Client: The target is an AraC family transcriptional regulator from Eubacteriales.

Target sequence: MFLDMLDLENTKRLNQYVSGQVETIKEIHSLMTSDLKRHYTIKELSKQYLMNTTTLKSVFKAVYGMPIASCMKEYRMKLASNMLLQEDKSISEIAAAVGYKSQSKFTSAFRDIFQILPTAYQKLYRNQ

Starting binder: SKEKARIKYLKEIGKELKTESDKKYWTLASGVFSNALSNGDTEKAEDLFDEMVSVFEKIIKANQ

Structure prediction before any mutation:
């Protein structure tokens, strides 16, 4: 009886701490995605959320399945893909809107994620 | 140091875990412990170490 209750109590306490950390990581993701032109460093995030840089990297990867930089790249490119299909904006304007100052870097990142150029993506899917 | 030995022991526990679910939970819990240490919250870190050892040693035994 007592040992079973102690095990449950230890599990509840540990789960509460883990849950709070997961919520902090979700807050960091929300912050980074709220203004795509703002590029946070790991040091800035570490200071703001009181989470050392090693832990921040490992816990973020555990929660989101990939490193912070990769996660943000995928997020920006997914938004860009929607904009390519639904908005009357140039490739340069779409790149800027998702936080890329260089159209060439945007095009490379888009190709890395979608395996085709932004213009080809637009041609294939826009009239569907 | 005592903190060094605790960190080393938790790493050994992590190597013994089998499922991706248990490894993920261990990673998250280790993050809470590491942050308690970094923030100077010694009492929280000691409690977290004891809780982690209790939980994960049982998981390891259950997998044997």
């Amino acid at each position: 009886m007592f040992l079973d209750m102690l095990d449950l109590e230890n599990t509840k306490r540990l789960n509460q701490y883990v849950s709070g950390q997961v919520e902090t990581i979700k807050e960091i993701h929300s912050l980074m995605t709220s203004d795509l032109k703002r590029h946070y460093t790991i040091k800035e995030l570490s200071k703001q959320y009181l989470m050392n840089t090693t832990t921040l990297k490992s816990v973020f990867k555990a929660v989101y399945g990939m490193p912070i930089a990769s996660c943000m790249k995928e997020y920006r490119m997914k938004l860009a893909s929607n904009m390519l299909l639904q908005e009357d904006k140039s490739i340069s304007e779409i790149a800027a809107a998702v936080g890329y100052k260089s159209q060439s870097k945007f095009t490379s990142a888009f190709r890395d994620i979608f395996q085709i150029l932004p213009t080809a993506y637009q041609k294939l899917y826009r009239n569907q | 140091s005592k903190e060094k030995a605790r960190i080393k022991y938790l790493k050994e526990i992590g190597k013994e875990l089998k499922t991706e679910s248990d490894k993920k939970y261990w990673t998250l819990a280790s993050g809470v412990f590491s942050n308690a240490l970094s923030n100077g919250d010694t009492e929280k870190a000691e409690d977290l170490f004891d809780e982690m050892v209790s939980v994960f040693e049982k998981i390891i035994k259950a997998n044997q």

Consultant: Every structure and outcome here reflects a computed view of the interface, not a lab measurement.

Client: Will the target be bound less tightly with proline in place of the binder's Gly31 and Ser54, and glutamine in place of Lys44?

Consultant: Yes, far less tightly, by prediction, with no reliable placement on the target. Gly31 grazes target Gln21, Thr55 and Val59, Lys44 rests on target Tyr17, and Ser54 hydrogen-bonds to target Asn10. Prolines may disrupt helices 2 and 3, though no swap is isolated.

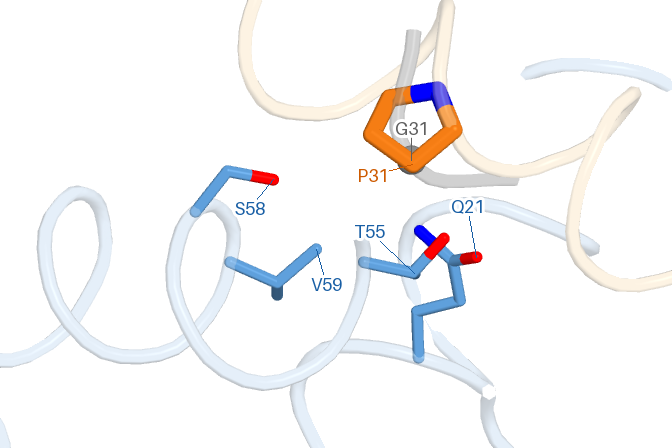
Proline in place of Gly31 near target Gln21, Thr55 and Val59, with the old residue gray, the new orange and the target's blue. The close-ups each come from a single predicted structure, whose polar contacts are dashed; the description keeps to bonds found in a majority of the models.

Client: Does the design with arginine in place of Lys58 hold the target more tightly?

Consultant: Seemingly not; its predicted grip loosens sharply. Lys58, on helix 3, forms a salt bridge with target Asp7. Arginine keeps the charge yet yields no dependable complex, which the contacts don't explain.

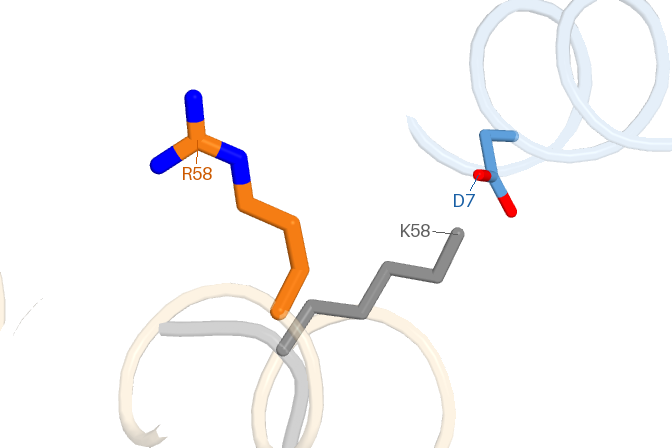
Arginine in place of Lys58, overlaid on the earlier pose beside target Asp7.

Client: Is lysine in place of the binder's Ala62 expected to increase affinity?

Consultant: No; a large decrease is expected, and the docking becomes uncertain. This helix 3 alanine has no lasting target contact, so the cause is unclear.

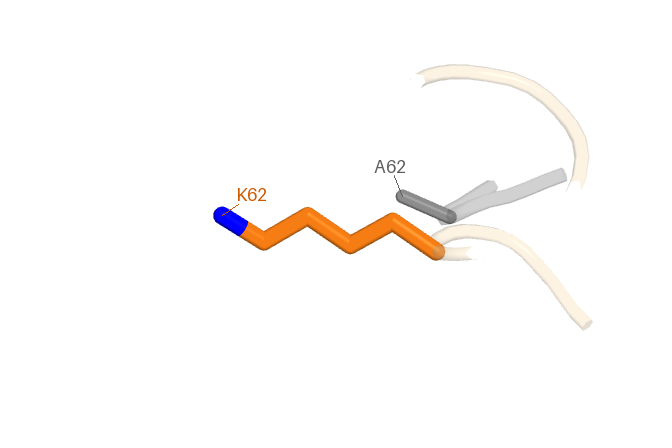
Lysine in place of binder Ala62, overlaid on the earlier pose with no target residue nearby.

Client: In what direction, if any, would binding move with methionine in place of Gly31, aspartate in place of Ser54 and isoleucine in place of Lys58?

Consultant: Steeply downward in the prediction, with no settled arrangement. Methionine might crowd the space at glycine, aspartate adds negative charge near target Asn10, and isoleucine cannot form the salt bridge to target Asp7. Any could contribute.

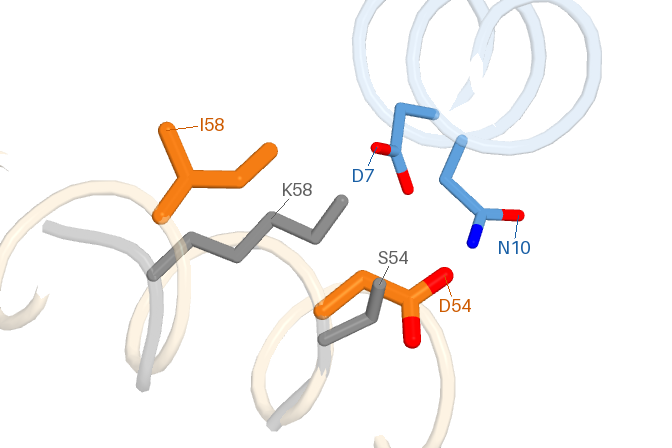
Isoleucine in place of Lys58 and aspartate in place of Ser54, overlaid on the earlier pose near target Asp7 and Asn10.

Client: True or false: with glutamate in place of Lys44, the design binds less tightly than the running best.

Consultant: True, it is predicted to bind far less tightly, and its position is uncertain. Lys44 lies against target Tyr17; a shorter, negative side chain may suit that aromatic ring poorly.

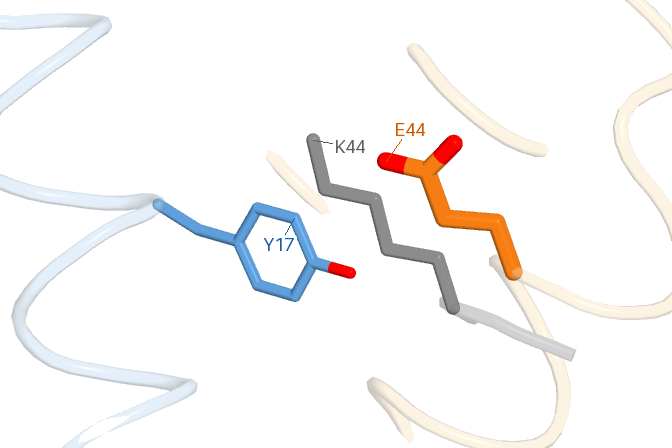
Glutamate in place of Lys44, beside target Tyr17.

Client: Would one anticipate poorer predicted binding with valine in place of Ala29, serine in place of Asn39 and arginine in place of Lys58?

Consultant: Yes, much weaker binding is predicted, with no convincing complex. On helix 2, Ala29 meets target Leu14 and Asn39 brushes target Leu50. The arginine alone already gives a large predicted loss, so the other swaps' share is unknown.

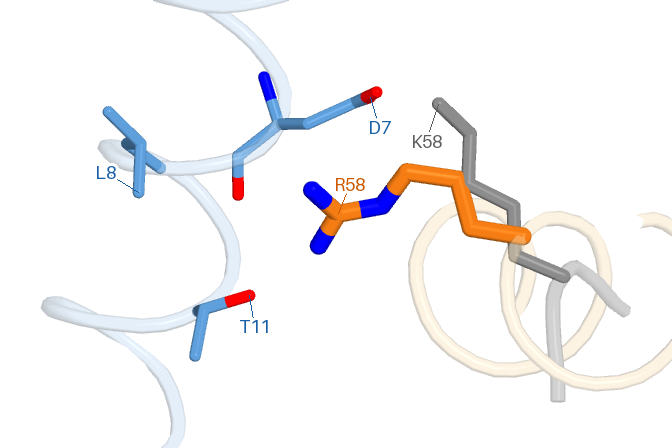
Arginine in place of Lys58, overlaid on the earlier pose near target Asp7, Leu8 and Thr11.

Client: Will the target be bound less tightly with only valine in place of Ala29?

Consultant: Yes, much less tightly as modelled, without a clear binding position. Alanine's methyl group sits against target Leu14. Branched valine may be too bulky there, and it is less suited to helices.

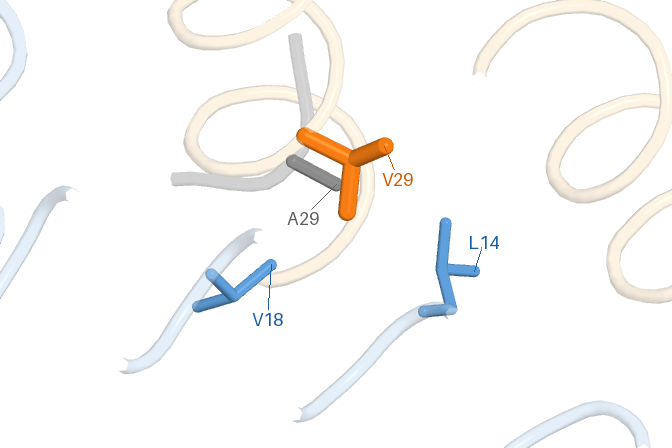
Valine in place of Ala29, near target Leu14 and Val18.

Client: Does phenylalanine in place of Tyr25 give a tighter hold?

Consultant: Seemingly not; the computed grip loosens greatly, leaving the placement in doubt. Tyr25, on helix 2, covers target Leu14 and Val18 and hydrogen-bonds to Asn15. Phenylalanine lacks the hydroxyl, which may matter in this particular sequence.

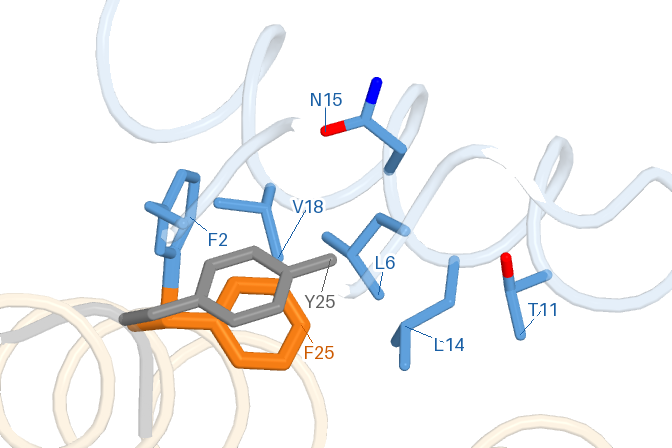
Phenylalanine in place of Tyr25, near target Leu14, Asn15 and Val18.

Client: Is serine in place of Thr27 expected to increase affinity?

Consultant: No; a large decrease is expected, with no trustworthy docking. Thr27, on helix 2, nestles against target Ser58 and Ala62. Serine keeps the hydroxyl but drops the methyl, suggesting that nonpolar bulk counts. The starting binder remains the running best.

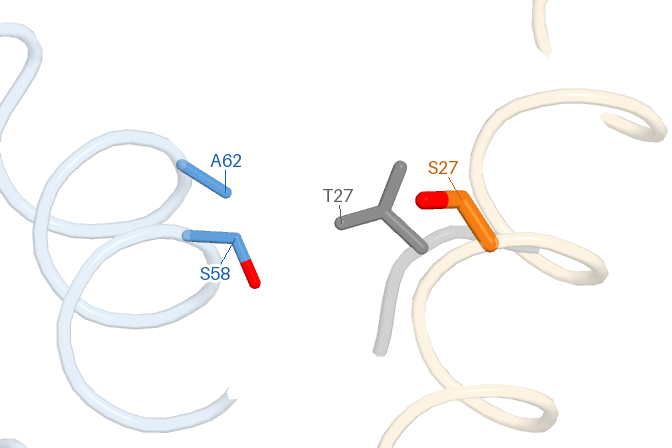
Serine in place of Thr27, near target Ser58 and Ala62.

Client: Which way, if any, would binding move with glutamate in place of both Ser21 and Asp47, and arginine in place of Lys58?

Consultant: Upward, by prediction, and all three swaps enter the running best. Asp47 has no steady partner, whereas the longer Glu47 reaches from helix 3 to form a salt bridge with target Arg13. Position 21 makes no lasting contact either way, and Arg58 only skims target Asp7. Binder Leu28 and Val55 gain contact with target Ala62 and Thr11, respectively. The new bridge is a plausible cause, but it isn't isolated.

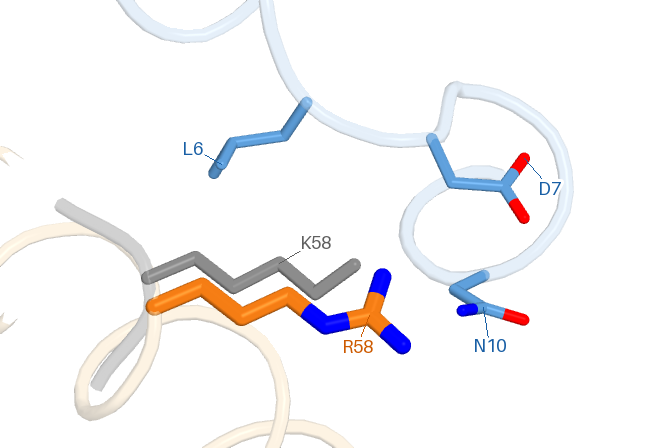
Arginine in place of Lys58, near target Leu6, Asp7 and Asn10.

Client: True or false: arginine in place of Tyr25 weakens binding relative to the running best.

Consultant: True; predicted binding is far weaker, with no well-defined complex. A flexible, charged chain is probably a poor substitute for a ring over the nonpolar target residues Leu14 and Val18.

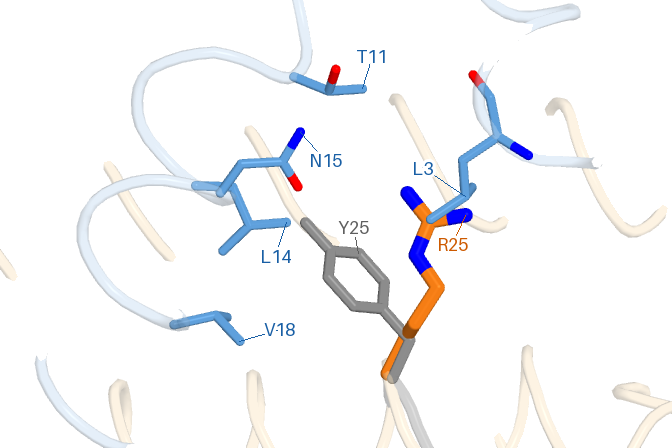
Arginine in place of Tyr25, overlaid on the earlier pose near target Leu14, Asn15 and Val18.

Client: Would one anticipate poorer predicted binding with valine in place of Asp22?

Consultant: Yes, much weaker binding is predicted, and the placement becomes unreliable. Asp22 has no persistent target contact to explain this. Aspartate often stabilizes the beginning of a helix, so helix 2 itself might suffer.

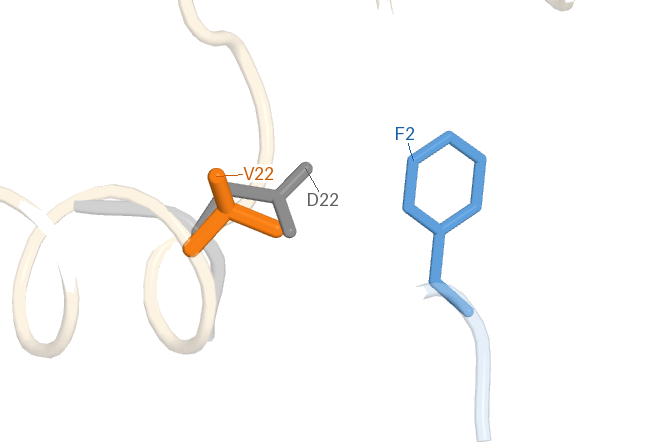
Valine in place of Asp22, overlaid on the earlier pose near target Phe2.

Client: Will the target be bound less tightly with glutamine in place of Asn35?

Consultant: Yes, less tightly, as computed. This helix 2 position keeps its contact with target Met51 and its hydrogen bonds to Asn52, but leaves Thr55. Binder Ser34 loses its bond to target Asn52, and Val55 parts from target Thr11, although Ser54 gains a bond to target Asp7. The longer amide probably disturbs a closely fitted polar network.

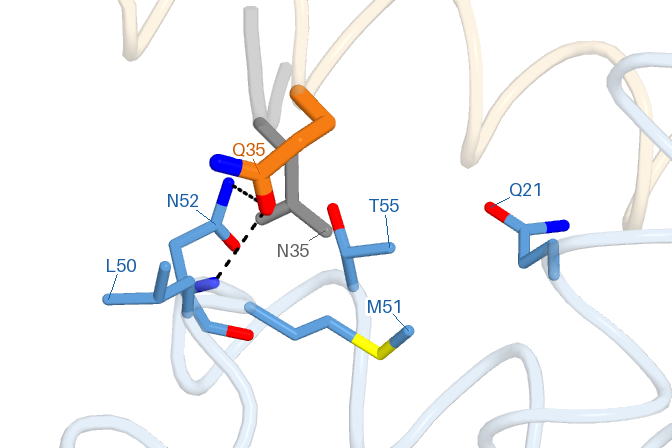
Glutamine in place of Asn35, near target Met51, Asn52 and Thr55.

Client: Does the design with phenylalanine in place of Leu48 hold on more tightly?

Consultant: Seemingly not; its modelled grip loosens greatly. From helix 3, the ring keeps target Tyr17 and adds Leu14, while binder Arg58 gains a hydrogen bond to target Thr11. But binder Leu28, Met52 and Val55 lose target Ala62, Leu14 and Thr11, respectively. The extra bulk seems to displace other packing.

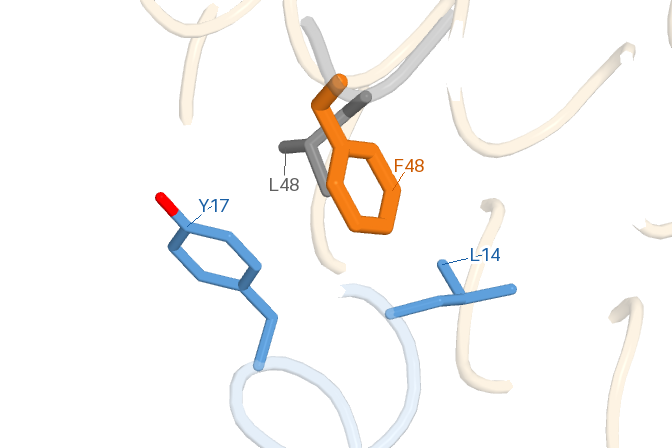
Phenylalanine in place of Leu48, near target Leu14 and Tyr17.

Client: Is isoleucine in place of Thr27 expected to increase affinity?

Consultant: Yes, an increase is expected, and the swap is carried forward. Ile27 still meets target Ser58, but both it and binder Leu28 lose target Ala62, so the contacts alone don't explain the gain. Given the serine result, branched nonpolar bulk may matter more than a hydroxyl.

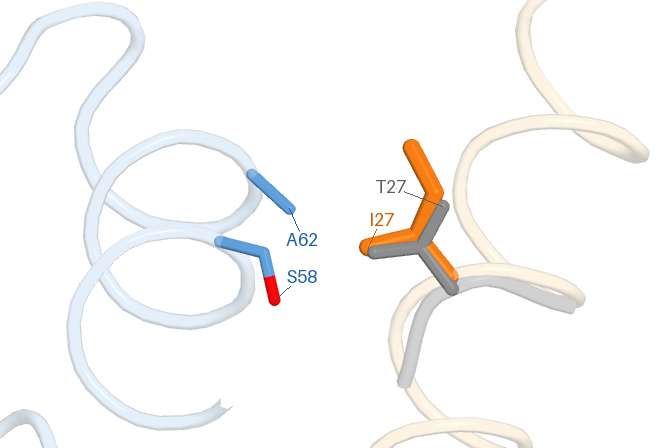
Isoleucine in place of Thr27, near target Ser58 and Ala62.

Client: In what direction, if any, would isoleucine in place of Leu48 move binding?

Consultant: Predicted binding stays about where it is, so leucine remains. Both lean on target Tyr17, and their matching size presumably avoids the disturbance seen with phenylalanine.

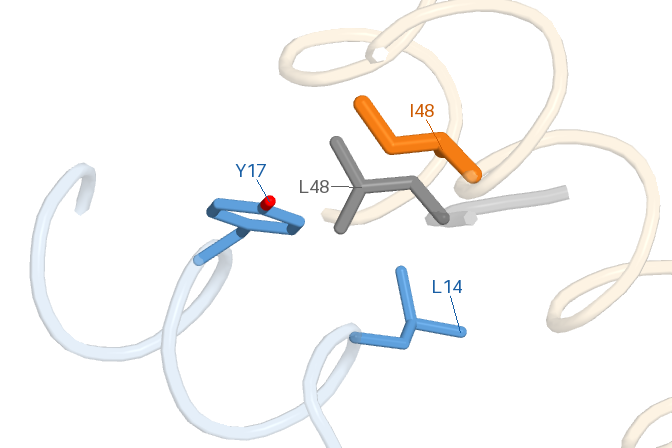
Isoleucine in place of Leu48, near target Leu14 and Tyr17.

Client: True or false: with leucine in place of Glu51, the design binds less tightly than the running best.

Consultant: False; it is predicted to bind more tightly and becomes the running best. This helix 3 position trades a salt bridge with target Arg13 for packing against Asn10, Arg13, Leu14 and Tyr17. Binder Glu47 settles against target Tyr17 and Val55 against target Asn10, while Val32 loses target Val18. Burying nonpolar surface apparently outweighs the bridge, perhaps because Glu47 already pairs with that arginine.

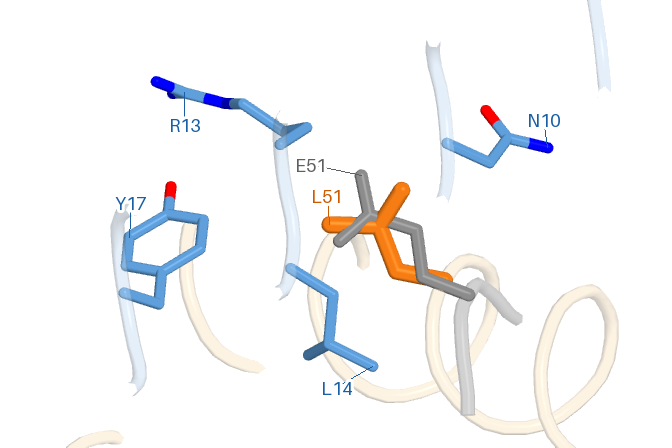
Leucine in place of Glu51, among target Asn10, Arg13, Leu14 and Tyr17.

Client: On this running best, would one anticipate poorer predicted binding with phenylalanine in place of Tyr25?

Consultant: No, comparable binding is expected, and tyrosine stays. The ring still covers target Leu14 and Val18, and touches Asn15 without the hydrogen bond. The same swap is predicted to cost the starting binder heavily, so improvements elsewhere may make the hydroxyl dispensable.

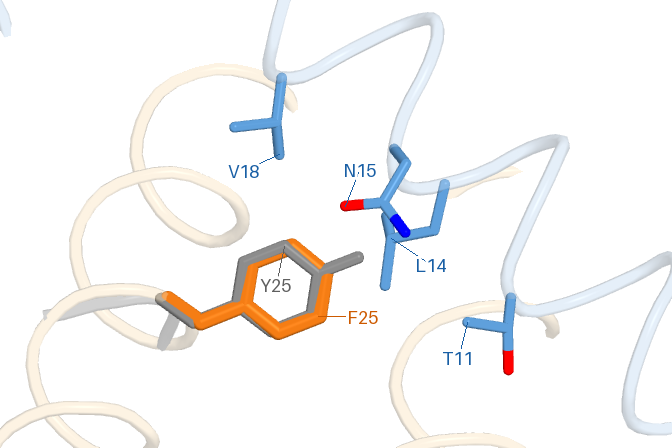
Phenylalanine in place of Tyr25, near target Thr11, Leu14, Asn15 and Val18.

Client: Will the target be bound less tightly with histidine in place of Ile27?

Consultant: Yes, less tightly in the prediction, so isoleucine stays. Both touch target Ser58, so the contacts reveal little. A flat, polar ring may fit less well than a branched aliphatic chain.

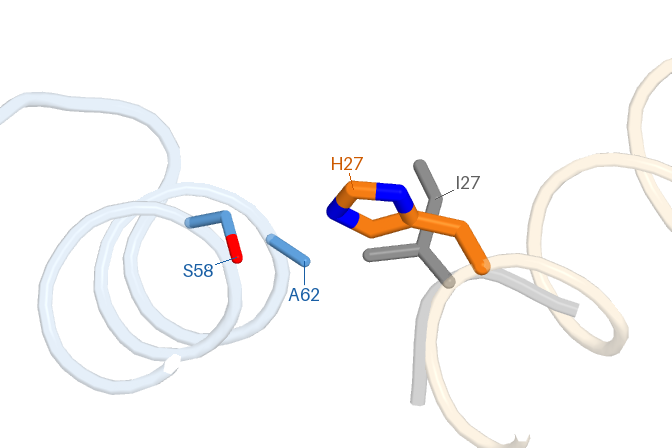
Histidine in place of Ile27, near target Ser58 and Ala62.

Client: Which design is best overall?

Consultant: The one carrying Glu21, Ile27, Glu47, Leu51 and Arg58. It is predicted to bind far better than the start, with a confidently modelled interface.

Final binder: SKEKARIKYLKEIGKELKTEEDKKYWILASGVFSNALSNGDTEKAEELFDLMVSVFERIIKANQ

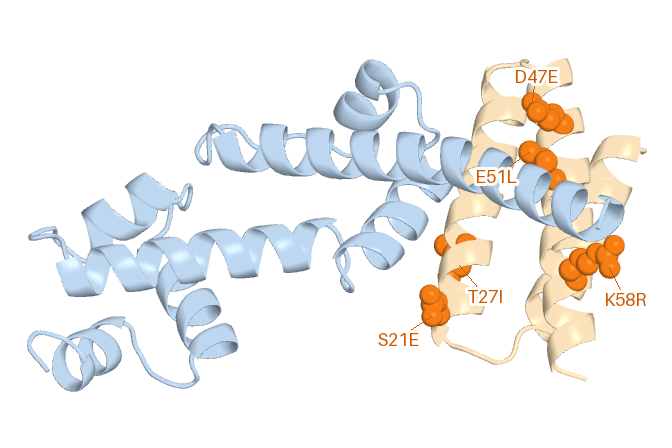
The final complex, with the target pale blue, the binder pale orange and the changed side chains as orange spheres.

Client: What does this target want from a binder?

Consultant: The predictions favor nonpolar cover for target Leu14, Tyr17 and Val18, supplied by binder helices 2 and 3. That means an aromatic ring at 25, a small alanine at 29, leucine or isoleucine at 48 and leucine at 51, alongside the unvaried Leu28, Val32, Met52 and Val55. At 27, facing target Ser58, isoleucine fares best.

Around that core, they favor polar side chains of suitable reach: binder Asn35, with Ser34 and Ser38, at target Asn52, and probably Glu47 at target Arg13. Binder Lys44 stays against target Tyr17, and a positive residue at 58 faces target Asp7, though arginine's outcome there depends on the accompanying swaps.

They disfavor extra bulk at binder positions 29, 35 and 48, arginine at 25, serine or histidine at 27, glutamate at 44 and probably proline within the helices. Even positions without steady target contacts need care, since valine at 22 and lysine at 62 each bring a large predicted loss.